# Reading an antibody interface on a helix-turn-helix protein

The target is a bacterial helix-turn-helix domain-containing protein: MQAQEQLYTVKEVAEILKTGVNYVYKLKNAGLLRFLVIGRLKCRKSELERFLSEYEGYDITDPFNIKPIDKEGTYETEENAHNN

The starting binder is an antibody Fv with heavy and light variable domains: VH: EVKLVESGGGLVKLGGSLKLSCAASGFTFSDYAMSWVRQTPEKRLELVAAINPNGGLTYYPDTVKGLFTISRDNAKNTLYLQMSRLKSEDTALYYCTRSLNKGAFVGPFDYWGQGTSVTVSS VL: DIVLTQSTSSLSASLGDRVTITCRASQDISDYLSWYQQRPDGTVKLLIYYASTLQSGVPSRFSGSGSGTDYSLTITNLEQEDIATYFCQQTYKPKSPTFGGGTKLEIK

Structure prediction before any mutation:
């Protein structure tokens, strides 16, 4: 199990995601992206990959209120009552 | 103190419908994702619905997708589960749950209600 | 779906004992594992999240350990109030979280 697990700082995660550091803190605080504390916050490469995989298909502009890219979640409940 | 109180359970016939409610207090309800978890007569726990804080995203496992509808009224601090075309497999104790992390879609669940019992009879 | 197996469905112990309850995942879940206590009256409490983080208000005689696929809940100095069924849960896949089958703990 010598896959090179890499640790990223918050800044490195922001660079990889092509976003700002404050947005990465929002991902952490919303519980979407887990960090370790090794002196400072570090994110495992494998955790970042999990995040990208599990949240594919979602608009995460607001990490505290994610939605599907096709915006089907909010109004699907009324239509589902008739479709099933 | 955080409190979740479910209601609306009861006896319902196969193919029937039932709407559960969960009254929330002691926290800012609109900040938290909420879920329904049921416990079967065999004592297995399973998630049956989740909803994000503003109600804009819902999630269902395939077993109830298209049959159950989770909704919330943030002005009334109330979570709902509308169940339709009920089957014997839906007999369970239904818990209202709060996600530990604000904004997290599903679990871990730091607070659970007492549960409301649903029995589906033939 | 990720299957969580609690191989022991029931166990008995004496007051003051140390017990360990195990949970095995069908794949690596990277410490995305939580433990819940369900008391006989049906009340459910979160004990441990992220494999080893103790939830606020939970006595320190509860602890969680493990990694990868193998996780454990340890209870020391068993008390009468610890009579309960204990469930593990994974949230590694947040759209398909699953629970273990439970381990019922009884005090002799």
């Amino acid at each position: 199990m010598q896959a090179q697990e890499q640790l990223y700082t918050v800044k490195e995660v922001a660079e990889i995601l092509k976003t700002g550091v404050n947005y990465v803190y929002k991902l952490k605080n919303a519980g979407l992206l887990r960090f370790l504390v090794i002196g400072r916050l570090k994110c495992r490469k494998s955790e970042l990959e999990r995040f990208l995989s599990e949240y594919e298909g979602y608009d995460i502009t607001d990490p505290f209120n994610i939605k599907p890219i096709d915006k089907e979640g909010t109004y699907e409940t009324e239509e589902n009552a008739h479709n099933n | 103190e955080v409190k979740l109180v479910e209601s609306g359970g009861g006896l319902v016939k196969l193919g029937g419908s039932l709407k559960l409610s969960c009254a929330a207090s002691g926290f800012t309800f609109s900040d938290y994702a909420m879920s329904w978890v049921r416990q079967t007569p065999e004592k297995r726990l399973e998630l049956v619905a989740a909803i994000n804080p503003n109600g804009g995203l819902t999630y269902y496992p395939d077993t109830v997708k298209g049959l159950f509808t989770i909704s919330r009224d943030n002005a009334k601090n109330t979570l709902y589960l509308q169940m339709s075309r009920l089957k014997s497999e839906d007999t369970a104790l239904y818990y209202c749950t709060r996600s530990l992390n604000k904004g997290a879609f599903v679990g871990p669940f730091d607070y659970w209600g007492q549960g409301t019992s649903v029995t589906v009879s033939s | 779906d990720i299957v969580l197996t609690q191989s022991t469905s029931s166990l008995s112990a004496s007051l003051g004992d140390r017990v360990t309850i195990t949970c095995r995942a069908s794949q690596d879940i990277s410490d995305y594992l939580s433990w819940y206590q369900q008391r006989p009256d049906g009340t459910v409490k979160l004990l441990i999240y992220y494999a080893s983080t103790l939830q606020s208000g939970v006595p320190s005689r509860f602890s969680g350990s493990g990694s990868g696929t193998d996780y454990s809940l340890t209870i020391t100095n068993l008390e009468q109030e610890d009579i309960a069924t204990y469930f593990c849960q994974q949230t590694y896949k947040p759209k398909s979280p699953t629970f273990g089958g439970g381990t019922k703990l009884e005090i002799k």

The site combines helical target residues, including A30, S46, E47, R50, E54 and Y55, with loop residues such as G31, L32, R34, Y58 and the stretch from F64 to P68. The light chain mainly faces R34 and E47 through Y58, while the heavy chain meets A30, G31 and the F64 loop. Numbering runs sequentially along each chain, without an antibody numbering scheme.

All structures and effects on binding here are computed, and none has been tested experimentally. Each mutant is built on the best design so far, the current lead, and compared with it.

## 1. Light K93R

Problem: What happens when arginine replaces lysine in CDR-L3?

Solution: Light K93R is level with the starting design by the score and is not kept. The lysine rests against target E54. Arginine keeps that contact and adds a salt bridge as the pose shifts, but this exposed charge pair brings no predicted gain.

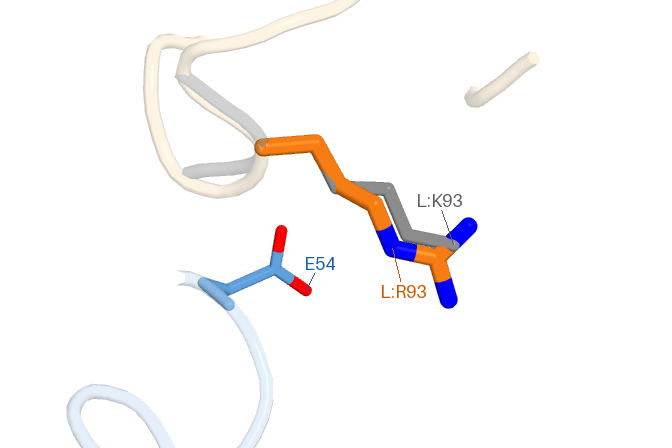
Light K93R beside target E54, with the old side chain gray, the new one orange and the target's residues blue. Throughout, dashed lines are the polar contacts of just the one model drawn; the text goes by what most predictions agree on, which may be fewer bonds.

## 2. Light P94Y

Problem: How does tyrosine do in place of the CDR-L3 proline?

Solution: Light P94Y underperforms in silico. Like proline, tyrosine touches target E54 and Y55, and its backbone adds a hydrogen bond to E54. However, the pose moves. Light D31 gains a salt bridge to target R34, while heavy N54 leaves target N65 and light Y92 loses its bond to target R50. Proline's rigidity may help position the loop.

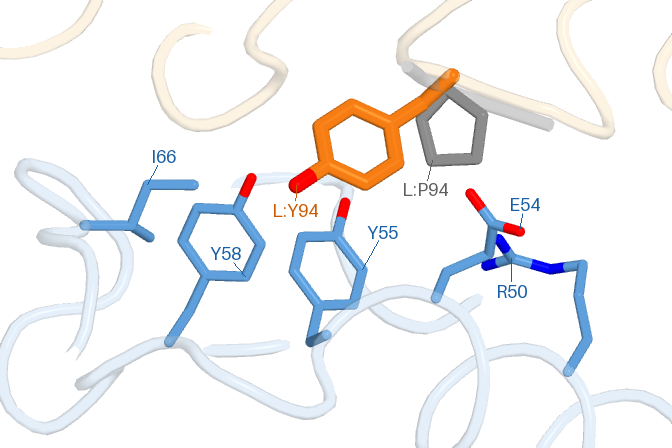
Light P94Y with target R50, E54, Y55, Y58 and I66.

## 3. Heavy A104V

Problem: What does a branched side chain do at this CDR-H3 position?

Solution: Heavy A104V outperforms the starting design in silico and becomes the current lead. Alanine makes a backbone-to-backbone hydrogen bond with target A30. In a shifted pose, valine instead nestles against target G31 and L32. Its extra methyl groups probably cover nonpolar surface that alanine cannot reach.

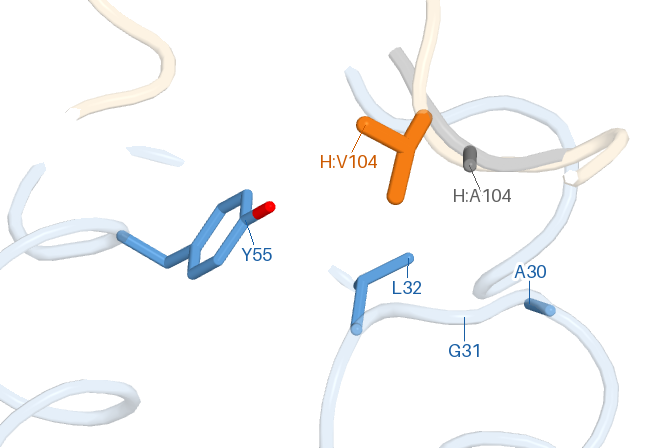
Heavy A104V with target A30, G31, L32 and Y55.

## 4. Light K93N

Problem: What if light position 93 is short and uncharged?

Solution: Light K93N is far inferior by the score. In the current lead, the lysine only grazes target E54, yet with asparagine the complex cannot be modeled reliably. That faint contact does not explain the drop. Since arginine was tolerated, length or positive charge may matter here.

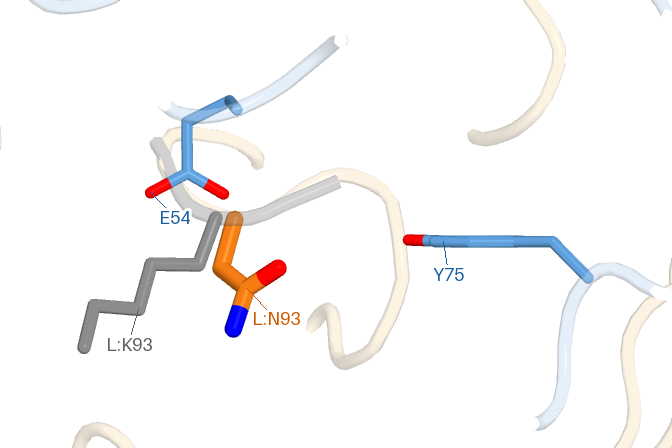
Light K93N laid onto the earlier design's pose, with target E54 and Y75.

## 5. Light P94Y + K95R

Problem: How does tyrosine at light 94 fare with arginine next door?

Solution: Light P94Y + K95R underperforms the current lead in silico. Tyrosine bonds to target E54 through its backbone and lies against Y55 and I66, where proline lay against E54 and Y55. Arginine retains lysine's contact with target Y58, and light K93 gains a salt bridge to E54. The earlier P94Y result makes tyrosine the suspect, though K95R is not tested alone.

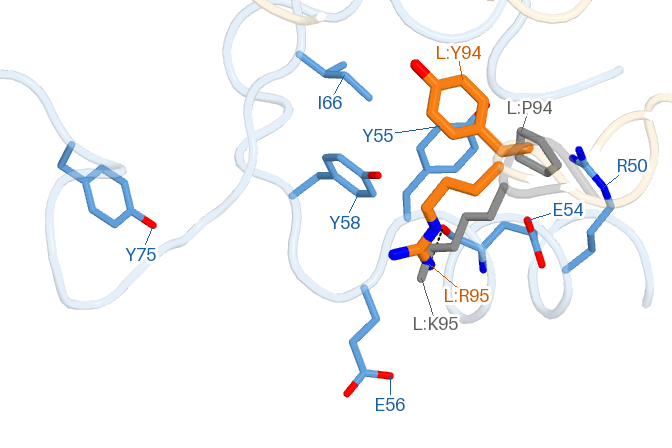
Light P94Y + K95R near target E54, Y55, Y58 and I66.

## 6. Light Y32D

Problem: Can aspartate stand in for a CDR-L1 tyrosine near target arginines?

Solution: By the score, light Y32D is far inferior. Tyrosine lies against target R34, E47 and R50 and hydrogen bonds to E47 and R50. With aspartate, no dependable pose emerges. An acid might seem to suit the arginines, but it probably lacks the ring's reach and may repel E47.

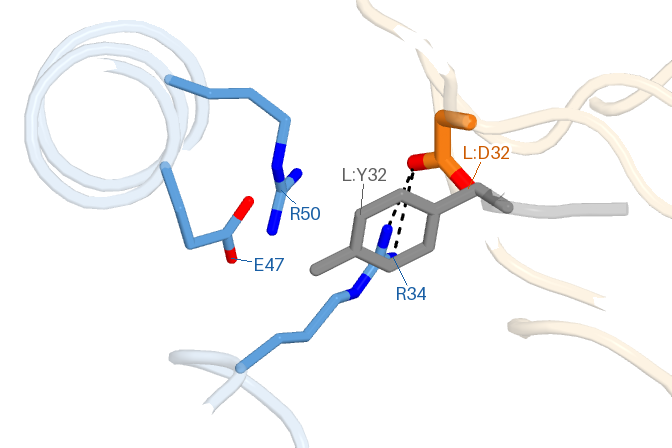
Light Y32D with target R34, E47 and R50.

## 7. Light S30Q

Problem: What comes of lengthening a polar side chain in CDR-L1?

Solution: Light S30Q is superior by the score and joins heavy A104V in the current lead. Serine only brushes target R34, whereas glutamine settles against target S46. Its length likely brings the helix within reach, and a neutral amide suits that polar surface.

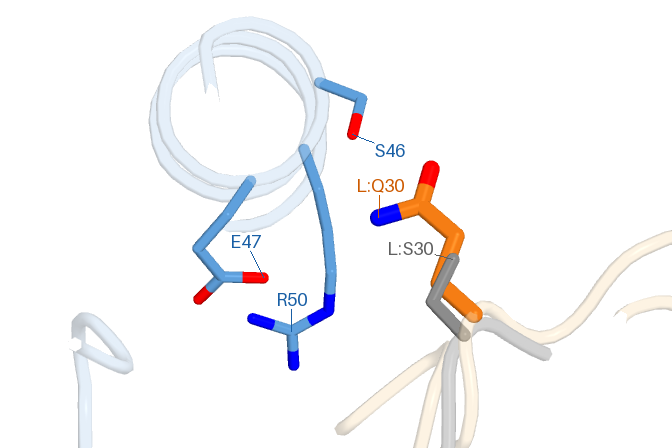
Light S30Q with target S46, E47 and R50.

## 8. Light Y50W + T91D

Problem: How do a larger CDR-L2 ring and an acid in CDR-L3 work together?

Solution: In silico, light Y50W + T91D underperforms. Tryptophan meets target R34 as tyrosine did, and aspartate, like threonine, hardly reaches target R50. The pose shifts, and light K95 loses a hydrogen bond to the backbone of target E56. The added charge finds no salt bridge, but this pair alone cannot show which mutation is responsible.

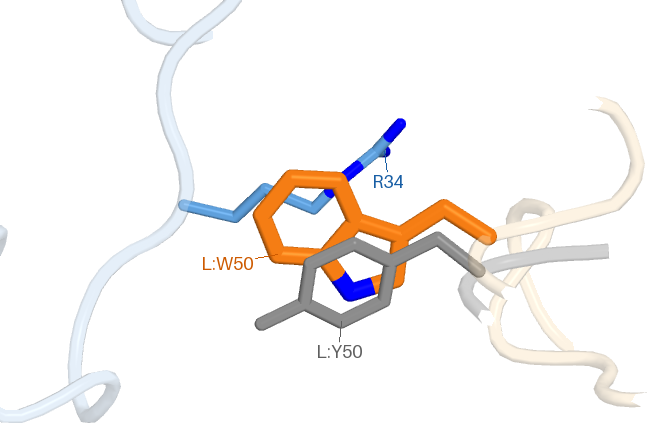
Light Y50W beside target R34.

## 9. Heavy N54Y

Problem: What happens when a ring replaces this CDR-H2 amide?

Solution: Heavy N54Y is inferior by the score. Asparagine hydrogen bonds to target N65 through backbone and side chain, while tyrosine merely leans on it. Heavy P53 also loses N65, heavy V104 trades target L32 for a backbone bond with A30, and light K95 releases target E56. With the surrounding residues unchanged, the ring seems to unsettle the wider fit.

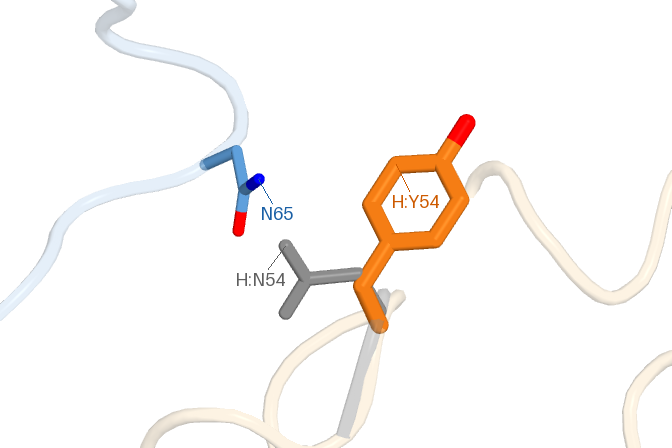
Heavy N54Y beside target N65, with the old binder laid onto the new pose.

## 10. Light Y92W

Problem: What does a larger aromatic do at light 92 in CDR-L3?

Solution: Light Y92W underperforms by a wide margin in silico. Both residues lie against target R50 and bond to it through their backbone. Light Q30 gains a hydrogen bond to target S46, but light P94 loses target Y55 and light K95 loses target E56. The bulkier ring may displace the rest of the loop.

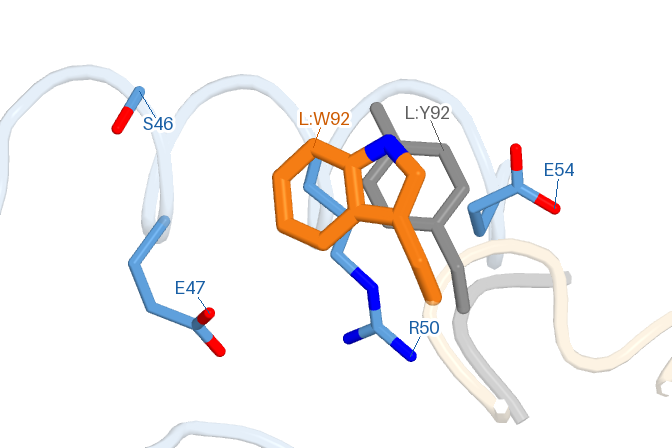
Light Y92W with target S46, E47, R50 and E54.

## 11. Light Y92I

Problem: And what about an aliphatic side chain there?

Solution: Light Y92I is inferior by the score, though less so than tryptophan. Isoleucine preserves both the contact and the backbone bond with target R50. Light K93 gains a salt bridge to target E54, while light K95 loses its bond to E56. The contacts explain little, but tyrosine's flat, modest ring may fit the arginine better than either replacement.

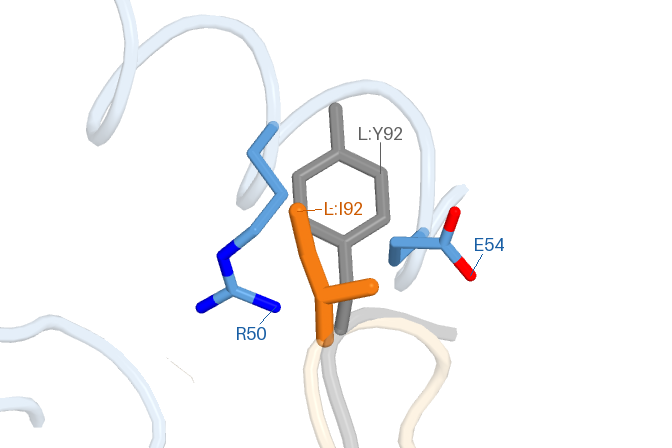
Light Y92I with target R50 and E54.

## 12. Heavy N52L + N54Y

Problem: What if both of these CDR-H2 asparagines change?

Solution: Heavy N52L + N54Y roughly matches the current lead in silico and is not adopted. Leucine swaps asparagine's hydrogen bond to the target I66 backbone for contact with N65 and I66. Tyrosine gives up the bonds to N65 and finds no stable partner, and heavy P53 loses N65 too. Since N54Y alone underperformed, leucine appears to compensate, perhaps through its nonpolar contact.

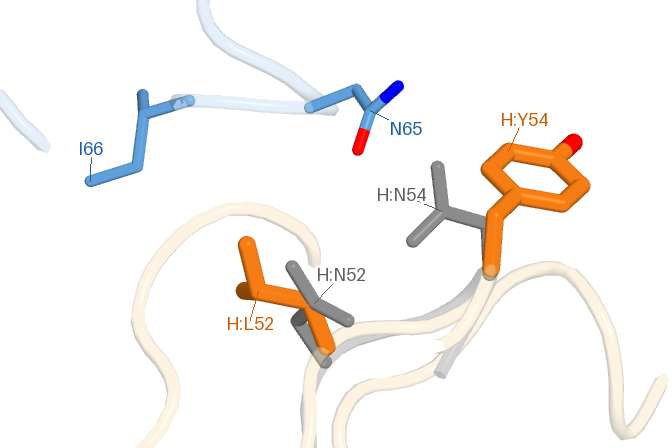
Heavy N52L + N54Y with target N65 and I66.

## 13. Light Y50W

Problem: What does the CDR-L2 tryptophan do alone?

Solution: Light Y50W is about even by the score, so tyrosine stays. Either ring lies against target R34, and the mutant adds a salt bridge between light D31 and R34. This points to T91D as the liability in mutant 8, at least alongside tryptophan, possibly because its charge goes unpaired.

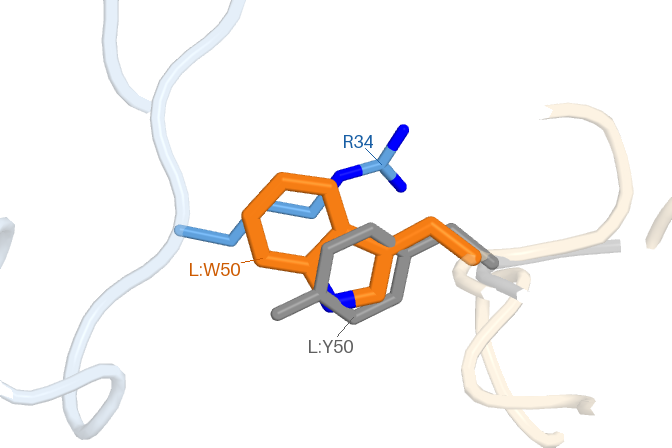
Light Y50W with target R34.

## 14. Heavy G103Y + light Q30N

Problem: How does a ring in CDR-H3 combine with a shorter amide in CDR-L1?

Solution: Heavy G103Y + light Q30N underperforms in silico. Glycine's backbone bond with target A30 gives way to tyrosine contacts with A30 and F64. Asparagine lacks glutamine's hold on target S46 and only skims R34, R44, S46 and E47. Heavy N52, P53 and N54 also lose interactions with target N65 and I66. Either mutation could be responsible.

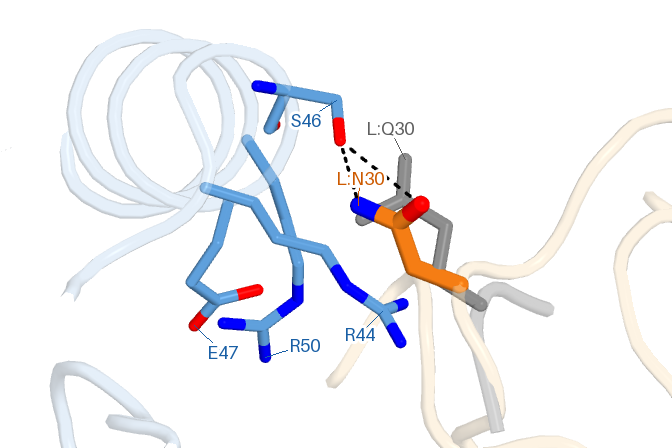
Light Q30N with target R44, S46, E47 and R50.

## 15. Heavy K102P + light K95F

Problem: What follows from making a lysine in each CDR3 nonpolar?

Solution: Heavy K102P + light K95F outperforms the current lead in silico, and both mutations are carried forward. Proline keeps lysine's contact with target F64 and may stiffen CDR-H3. Phenylalanine surrenders the bond to target E56 but extends contact from Y58 to Y55 and I66, a hydrophobic patch suited to a ring. Light K93 also gains a salt bridge to target E54. Neither mutation is tested alone, so the credit belongs to the pair.

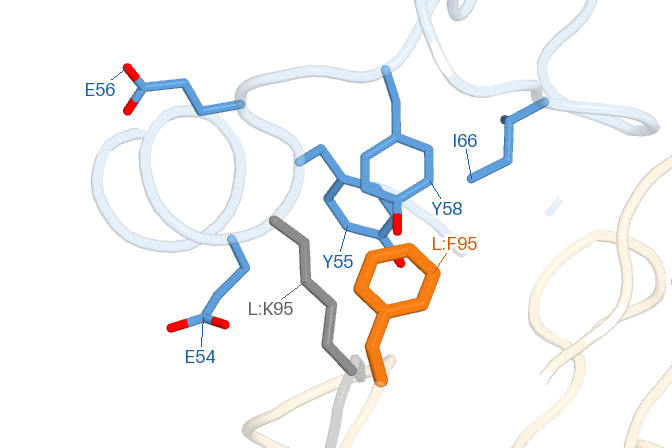
Light K95F with target E54, Y55, E56, Y58 and I66.

## 16. Heavy N52L

Problem: How does the CDR-H2 leucine fare with heavy N54 intact?

Solution: Heavy N52L ties with the current lead by the score and is set aside. The hydrogen bond to the target I66 backbone is replaced by contact with N65. Heavy P53 loses its contact with N65, and heavy N54 its backbone bond. The new contact may just offset those losses.

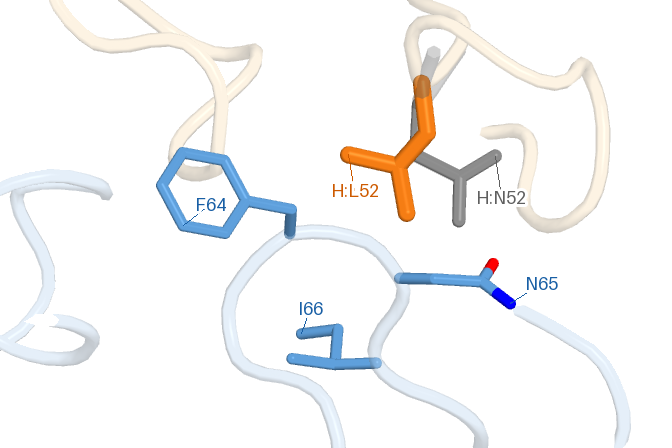
Heavy N52L with target F64, N65 and I66.

## 17. Heavy L57H + N101V

Problem: What if CDR-H2 gains polarity while CDR-H3 loses some?

Solution: Heavy L57H + N101V is inferior by the score. Leucine touches target I66 and P68, whereas histidine touches Y58 and P68. Valine adds target A30 to asparagine's contact with G31, but heavy V104 trades target L32 for a backbone bond with A30. Lost hydrophobic contact at I66 and L32 is a plausible cause, though the mutations cannot be separated.

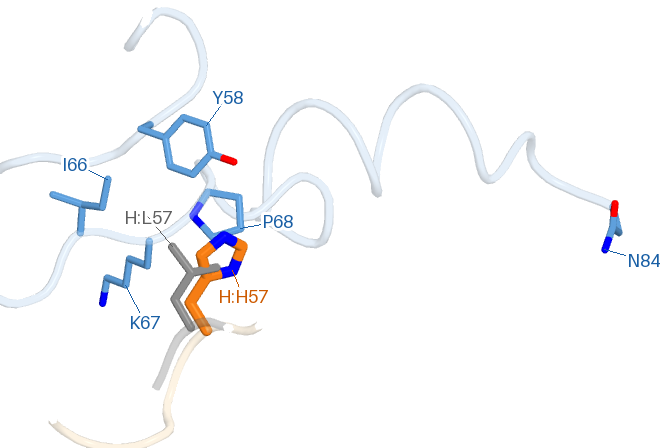
Heavy L57H near target Y58, I66, K67 and P68.

## 18. Heavy P53L

Problem: What does leucine do in place of the CDR-H2 proline?

Solution: In silico, heavy P53L makes little difference and is not kept. Proline rests on target N65, while leucine turns to F64. Heavy N52 moves its hydrogen bond from target I66 to N65, and heavy N54 lets go of N65. The loop seems to find a comparable arrangement.

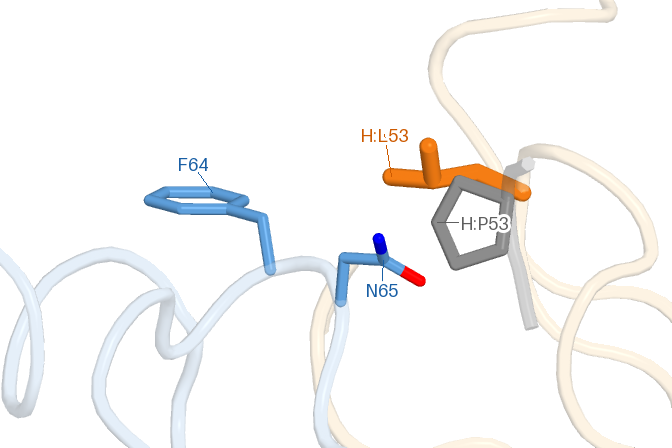
Heavy P53L with target F64 and N65.

## What this target wants

The best design is mutant 15, carrying heavy K102P + A104V and light S30Q + K95F. It is far superior to the start by the score, and its interface is predicted with confidence.

Its sequence is: VH: EVKLVESGGGLVKLGGSLKLSCAASGFTFSDYAMSWVRQTPEKRLELVAAINPNGGLTYYPDTVKGLFTISRDNAKNTLYLQMSRLKSEDTALYYCTRSLNPGVFVGPFDYWGQGTSVTVSS VL: DIVLTQSTSSLSASLGDRVTITCRASQDIQDYLSWYQQRPDGTVKLLIYYASTLQSGVPSRFSGSGSGTDYSLTITNLEQEDIATYFCQQTYKPFSPTFGGGTKLEIK

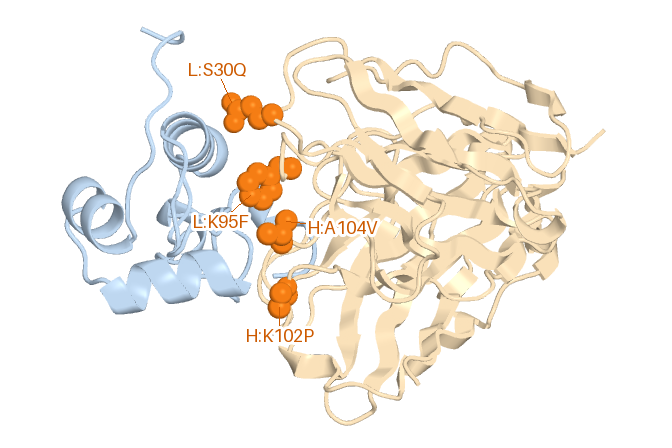
The whole final complex, with the target pale blue, the binder pale orange and side chains that differ from the start as orange spheres.

Around target R34, E47 and R50, the predictions favor aromatics: tyrosine at light 32 and 92, and tyrosine or tryptophan at light 50. They favor glutamine at light 30 to reach target S46, and lysine or arginine at light 93 beside proline at 94, facing target E54.

Elsewhere, they favor nonpolar contact. Heavy V104 covers target G31 and L32. Light F95 against target Y55, Y58 and I66 and heavy P102 against target F64 are supported as a pair. Heavy 52 and 53 tolerate leucine, while heavy G103, L57 and N101 are best retained on the limited evidence of paired mutations.

The predictions disfavor aspartate at light 32 and probably 91, asparagine at light 93, tryptophan or isoleucine at light 92, tyrosine at light 94, and tyrosine at heavy 54 on its own. An extra salt bridge or hydrogen bond does not reliably improve predicted binding, so judge each one alongside what the rest of the interface gives up.